# Mutations in a minibinder directed at a ComF family protein

The target, a ComF family protein from an Acidimicrobiales bacterium, had this sequence: MLLPTCCVACGVVGPRLCGPCSRSLVPARPLPVPAGLDGCYALIDYAGTGRAVVSAVKFRHDRSLAAVLAPALARVLPSAEVARTPVITWCPTSGRRRRDRGYDQAEVLARAVGRSLGLPVHRLLRRGAGAPQTGRSAADRRRPLPLVARGRVPAQIVVVDDVCTTGATLEAAAAAVRGAGAARVIGLVLAATPPPRSAGRAQATSCASRQPLQAERA

The starting design was a 91-residue minibinder: MREAIEEAVRLVVEYLREEHGLDVELESVDVYRFSESQAQATLRFRAESGSEAILAFYAKNGRVVHGTLQVKKVEDGKVTQAFVNLADLRR

The two are predicted to dock like this:
């Protein structure tokens, strides 16, 4: 007996991402390039429907949703970067989470992107030893575990992850692969958002007219 | 940042006309500044057909660095969408 599929965002019976919810996705708000990366590209904003999509890929074993999104994710990687024939890798989840979930969501995304682009995909990174996550505070849970390269790595690398908020995981990945031989490191993530605002940061200004644009400071 | 937005608008308008046959107008601009020299902008475009596009891009020192365009095209009552890197909008 097959259970009906439902939209991951609204729950209506049908495709894993229904037309209306798919149309509510917006492009990621790009961050400054994280330290150690030569570029960082993201598909969707990590808000609203975008959060539901990430959650489904991360926690619900939704390989079919990852496969549907991978061609679009591949398109946000500039054609000039594809032409460098990089090797694709991913930011691995912990061994505990992989065992608990039965898969690594970033690996699924990376392999689907590699198929879309005709590029090789290899496991170039592992999580290093670190403190167990049990009993940690909310703040401590935000810190990524150390990342270590698995030996020597190719010179041109794309690192895939599911979400980028602070860039810390991608920075750790970049440091690891550069230390192991990489010359060019690009981040590619499904979803991203700027860090939470601190006091005094500029507020977005919108213009609802059909006039030429103006740039604004807050 | 004004120059970065004007450059981005020119690229998007030309791309949508040439690749999708869409004549769009800029509907809104939202700017978020990280520092004096670094900002993110989200530009929303609309065509009379109901087709839409959203460009989100990062600028540094007044220049466009990278971004992504989402195109939501309406044809014969169907809506399709595509994402394309800002760097691939130029010929």

The site centred on a proline-rich target loop containing P27, P30 and P32. Nearby lay a short strand at C40 and Y41, helical residues S22, R23, V76 and S79, and part of the C-terminal tail. The binder met this surface mainly with its five strands. All structures and binding outcomes described here came from computer prediction rather than measurement. Each mutant was made from the running best and compared with it, beginning with the starting design.

Mutant 1. Relative to the running best, D30->T gave a roughly equivalent predicted binder. The aspartate, in the binder's first strand, had only grazed target A204, T205 and S206, whereas threonine packed against A204. Neither the charge nor this small contact seemed to matter much, and the starting design was kept.

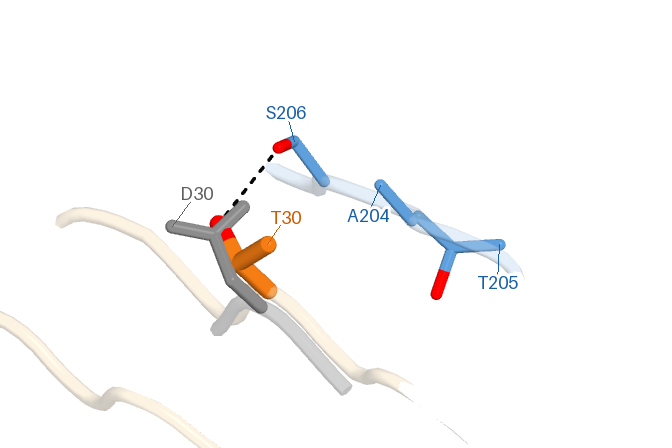
D30->T beside target A204, T205 and S206, with the old side chain gray, the new one orange and target residues blue. Each close-up shows one of several predicted models, with close polar atoms joined by dashes; the discussion ignores those that don't recur across predictions.

Mutant 2. With R46->D introduced, predicted affinity fell sharply. Neither side chain at this second-strand position held a steady contact with the target, so direct contacts did not explain the loss, although the binder shifted. The charge reversal may have disturbed the binder's own sheet, where aspartate is a poor strand former. Arginine stayed.

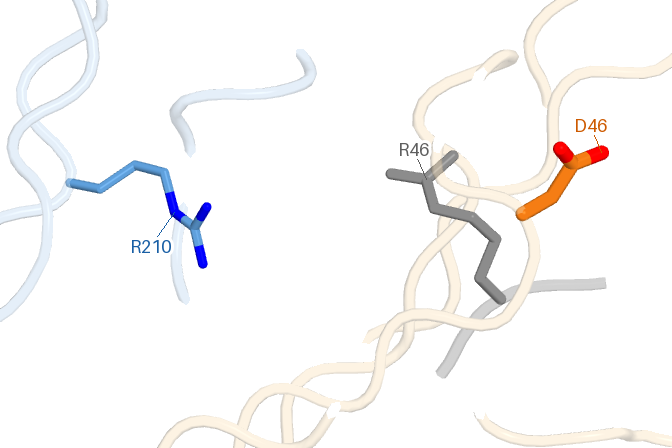
R46->D with target R210.

Mutant 3. With E27->R/V79->I in place, the binder was expected to bind about as well as before. Position 27, in the first strand, exchanged glancing contacts with target C207 to S209 for one with L213. In the fifth strand, isoleucine lay against target R23 as valine had, and binder K72 joined it there. Neither mutation was adopted.

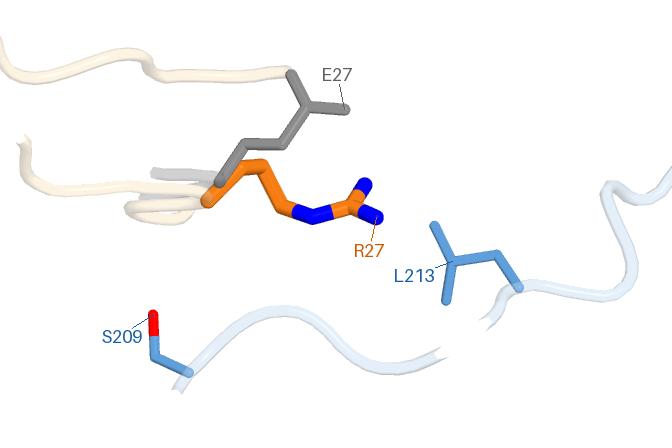
E27->R near target S209 and L213.

Mutant 4. In the model, H66->Y left the binder better at binding the target. The histidine, in the fourth strand, had packed against target P30 and Y41 and hydrogen-bonded to the backbones of L31 and C40. Tyrosine kept all of these except the C40 bond, in a shifted pose. Its larger ring plausibly suited the proline and aromatic surfaces well enough to outweigh that loss. This mutant became the running best.

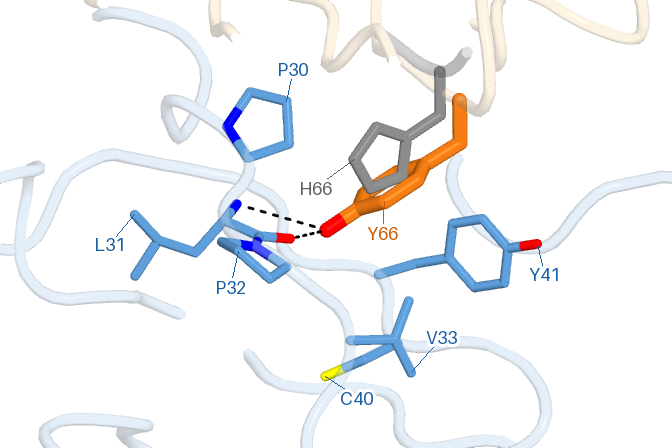
H66->Y among target P30, L31, C40 and Y41.

Mutant 5. With L26->N/V31->N, the predicted association deteriorated badly. Neither first-strand position touched the target steadily, before or after. Yet the pose moved, and binder Y32, Q40 and D88 lost their packing against target P196, P30 and S79, respectively. Replacing two hydrophobic side chains with amides may have loosened the fold that presented those residues. The pair was discarded.

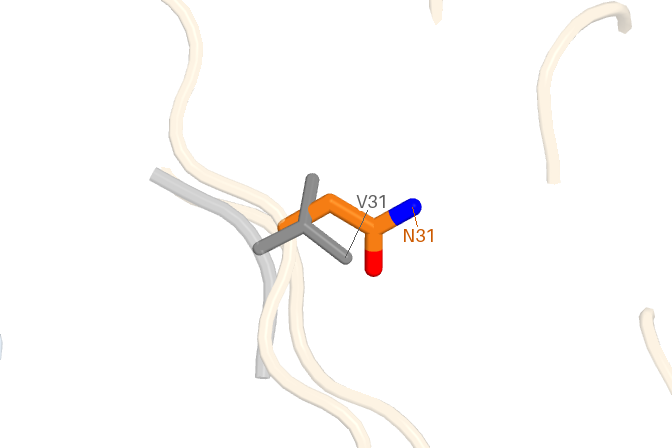
V31->N, with the old binder laid onto the new pose and no target residue close enough to draw.

Mutant 6. The E27->V mutant roughly preserved predicted binding. Glutamate had no steady partner in the running best, and valine only brushed target S209 as the binder shifted. This peripheral position appeared not to need its charge. The running best stood.

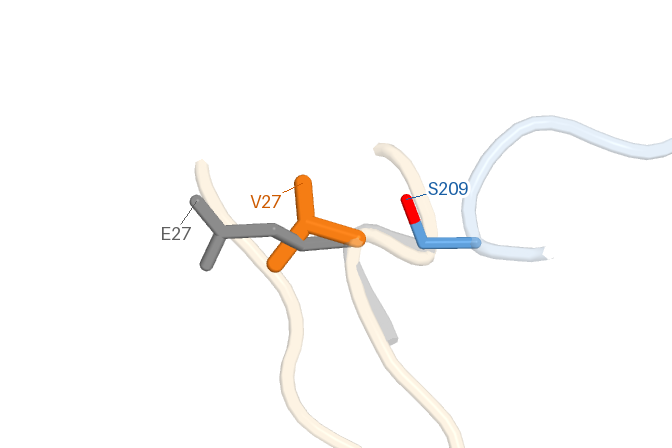
E27->V near target S209, with the old binder laid onto the new pose.

Mutant 7. Relative to the running best, E27->K/D88->E made an approximately equal binder in the prediction. Lysine found no lasting partner. In the binder's second helix, glutamate retained the aspartate's hydrogen bonds to the side chain and backbone of target S79 but lost the packing there, suggesting that either acid could serve. A shift brought binder Y32 and F34 against target P194, without net benefit. Neither mutation was kept.

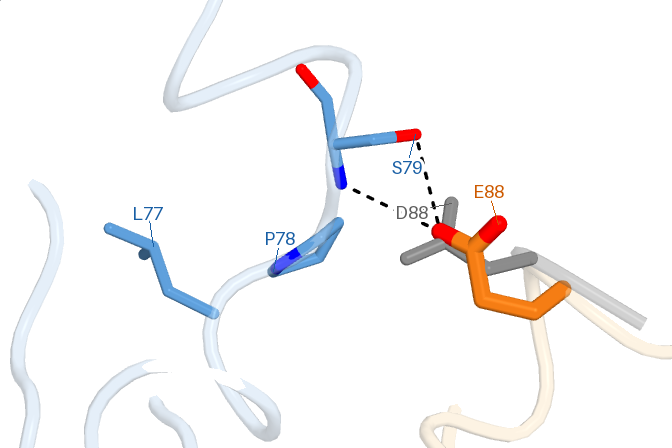
D88->E beside target L77, P78 and S79.

Mutant 8. With F34->R/I54->P/N85->V/D88->E introduced, computed affinity dropped steeply, and no reliable complex emerged. Binder F34 had covered target L31, P32 and P195, I54 had rested on P27, and N85 had hydrogen-bonded to the V76 backbone. The set put a charge on a nonpolar patch, placed proline in the third strand and removed a hydrogen-bonding side chain. Any of these could have contributed, whereas D88->E had been tolerated in mutant 7. The set was dropped.

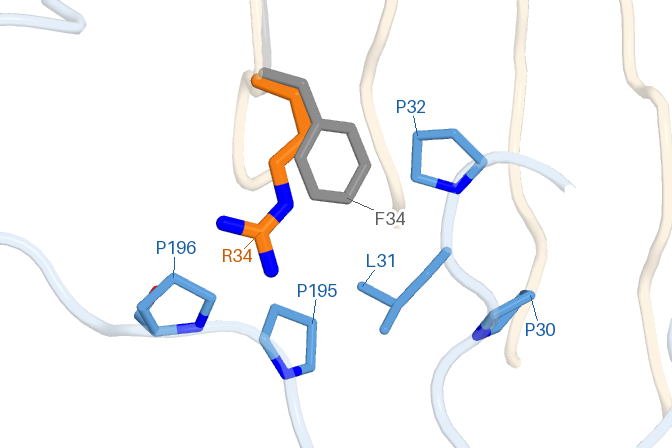
F34->R laid onto the earlier pose, near target L31, P32 and P195.

Mutant 9. With L26->I/Y32->Q/Y58->H/F83->A in place, the binder was expected to bind far worse. It could not be placed with confidence. Three aromatic contacts had been altered together: binder Y32 on target P196, Y58 on P30 and P32, and F83 on P27, L43 and I44. Aromatic faces pack well against proline rings, so reduced cover was a plausible cause, though no mutation was isolated. None went forward.

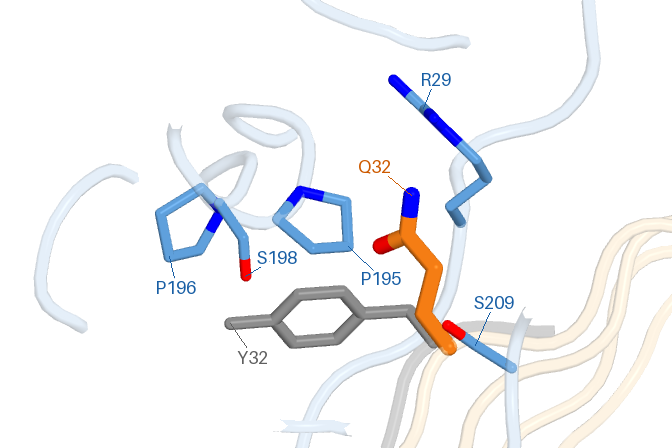
Y32->Q laid onto the earlier pose, near target P195 and P196.

Mutant 10. In the model, D30->P left the binder much worse at binding, with no dependable pose. The aspartate had no steady target contact in the running best, and threonine had been tolerated earlier, which pointed to the backbone. Proline lacks an amide hydrogen and restricts the chain, so it probably distorted the first strand. Aspartate was retained.

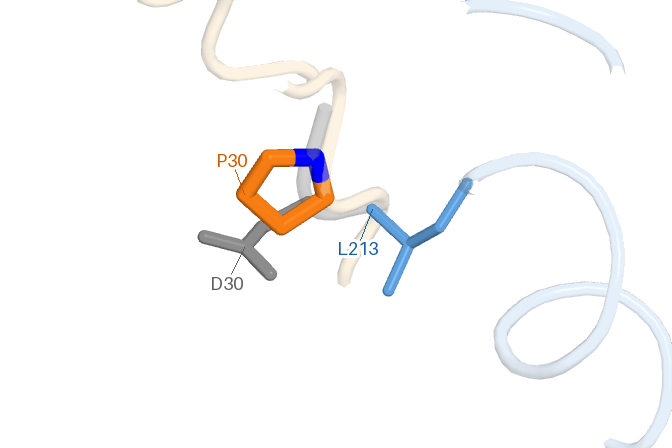
D30->P laid onto the earlier pose, with target L213.

Mutant 11. With Q40->N/S49->D/Y66->H/N85->S, the predicted association seemed to hold. In the second strand, N40 traded glutamine's packing against target R29 and P30 for a hydrogen bond to the P30 backbone. S85, in the fifth strand, packed against target V76 and P78 and made a backbone-to-backbone bond with R75. H66 bonded to target C40 but gave up tyrosine's contacts with P30 and L31, while loop position 49 stayed clear of the target. Gains and losses may have cancelled in the shifted pose, and the running best was unchanged.

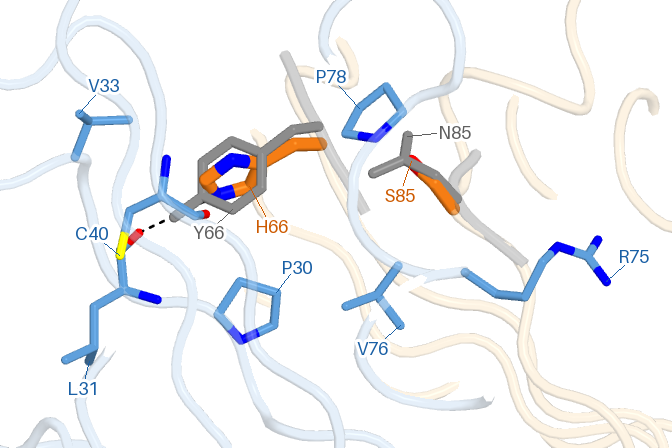
Y66->H and N85->S with target P30, C40, R75, V76 and P78.

Mutant 12. The Y58->F/N85->D mutant showed greatly diminished predicted binding and no trustworthy pose. Binder Y58, in the third strand, had lain against target P30 and P32, and its replacement kept the ring but lacked the hydroxyl. Aspartate could not donate a side-chain hydrogen bond to the target V76 backbone as asparagine could, and it brought charge beside P78. The two effects were not separated, and both mutations were discarded.

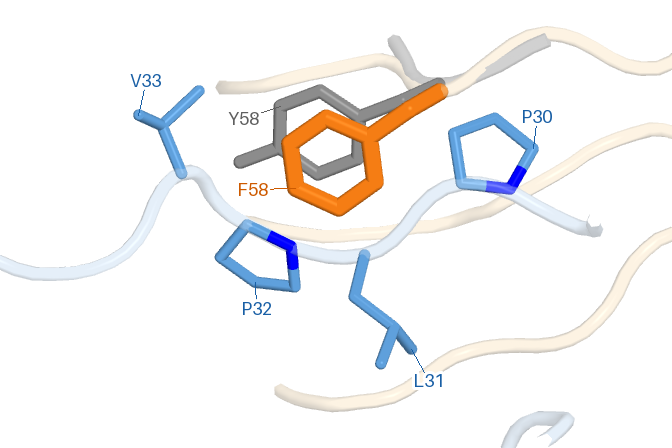
Y58->F laid onto the earlier pose, beside target P30 to V33.

Mutant 13. Relative to the running best, Q40->N/N85->S produced a better predicted binder. N40 both packed against target P30 and bonded to its backbone. S85 gave up asparagine's hydrogen bond but lay against target V76 and P78. As the pose shifted, binder I54 reached target V26, A56 reached P30, and Y66 bonded to the C40 backbone. The shorter side chains may have allowed closer seating. Comparison with mutant 11 suggested that Y66->H, S49->D or both had offset this gain. The pair was carried forward.

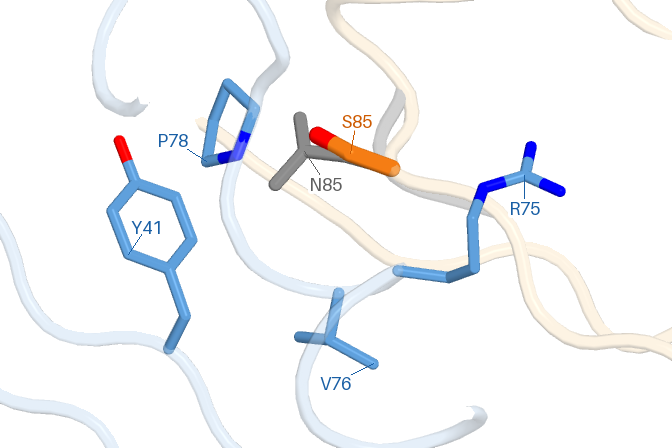
N85->S with target Y41, R75, V76 and P78.

Mutant 14. With F34->D/R44->Y/S85->Y/D88->Y introduced, predicted affinity fell heavily, and the pose became uncertain. Binder F34 had covered target L31, P32 and P194, a poor setting for a carboxylate, while R44 had only grazed V26. Tyrosines at 85 and 88 may have crowded target V76 and P78 and disrupted the hydrogen bonds to S79. Individual effects were unresolved, and the set was dropped.

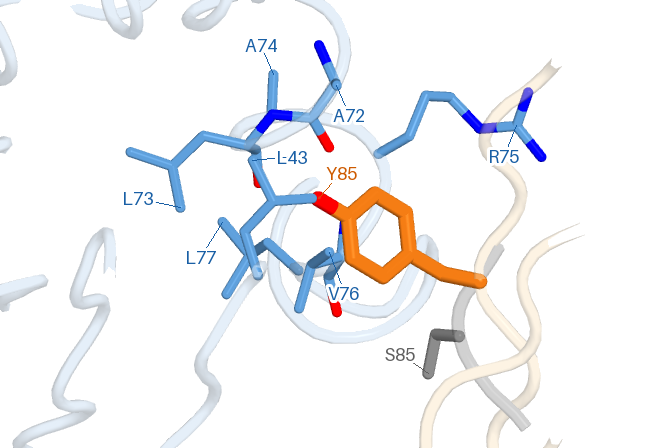
S85->Y laid onto the earlier pose, near target A72, R75 and V76.

Mutant 15. With E48->A/Q81->I/F83->W/V84->S in place, the binder was expected to bind better. In the fifth strand, W83 extended phenylalanine's contacts with target P27 and L43 to V26, I44 and A72, and made a backbone hydrogen bond to R75. I81 replaced glutamine's hydrogen bonds to target S22 with packing against S22 and R23. S84 drew back from target R75, and loop position 48 remained out of contact. In the shifted pose, binder V31 and T68 gained bonds to the backbones of target T205 and A42, respectively. Fuller nonpolar packing was a plausible explanation, but no mutation could be credited alone. All four entered the running best.

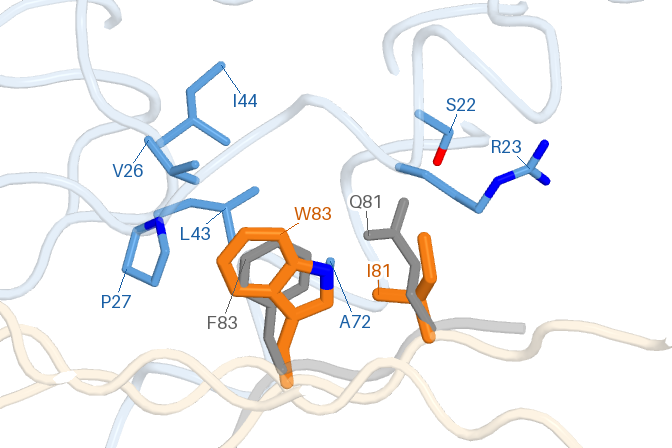
F83->W and Q81->I with target S22, R23, P27, L43, I44 and A72.

Mutant 16. In the model, E27->D/S85->K left the binder far worse at binding. Position 27 still had no steady contact. Lysine reached further than serine, touching target R75 through P78 and bonding to the R75 and L77 backbones. However, binder V31 lost its bond to target T205, N40 its packing against P30, and Y58 its contact with L31. Since position 27 had accepted other residues, the long lysine was the likelier cause, perhaps by straining the fit elsewhere. Neither mutation was kept.

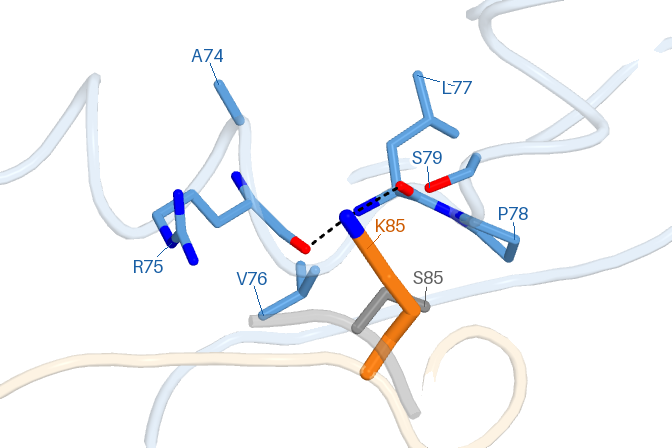
S85->K beside target R75 to P78.

Mutant 17. With T68->F, the predicted association deteriorated markedly. The threonine, in the fourth strand, had fitted against target P27 and V76 while bonding to the A42 backbone. Phenylalanine instead contacted target L17, L25, V68 and L69 in a different pose. The ring was probably too large for the original space, and it lacked threonine's hydroxyl. Threonine stayed.

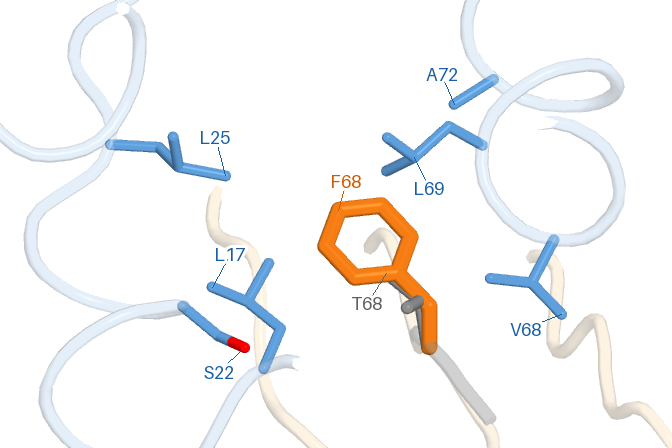
T68->F near target L17, L25, V68 and L69, with the old binder laid onto the new pose.

The best design overall was mutant 15, which carried Q40->N/E48->A/H66->Y/Q81->I/F83->W/V84->S/N85->S. It had a confidently modelled interface and was predicted to bind far better than the starting design.

Its sequence was: MREAIEEAVRLVVEYLREEHGLDVELESVDVYRFSESQANATLRFRAASGSEAILAFYAKNGRVVYGTLQVKKVEDGKVTIAWSSLADLRR

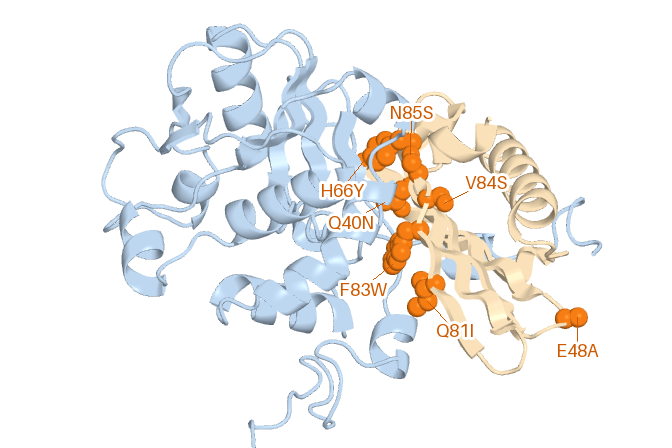
The final complex, with the target pale blue, the binder pale orange and side chains that differ from the start as orange spheres.

For this target, the predictions favored aromatic cover over the proline-rich loop, supplied by binder F34, Y58 and Y66, with W83 spanning target P27, L43, I44 and A72. Binder I54 and I81 added aliphatic packing. Compact polar residues suited the closer approaches: N40 at target P30, T68 at A42, and S85 at V76 and P78. An acid at binder position 88 paired with target S79. Of these preferences, only those at 66 and 68 were tested by single mutations.

The predictions disfavored bulk at binder position 68, proline at 30 and aspartate at 46. Evidence from combined mutations also argued against large residues at 85, charge at 34, loss of the aromatic contacts and asparagines at 26 and 31. Position 27 offered little to gain, but other residues without steady target contacts were not always free to change, probably because they supported the sheet that carried the interface.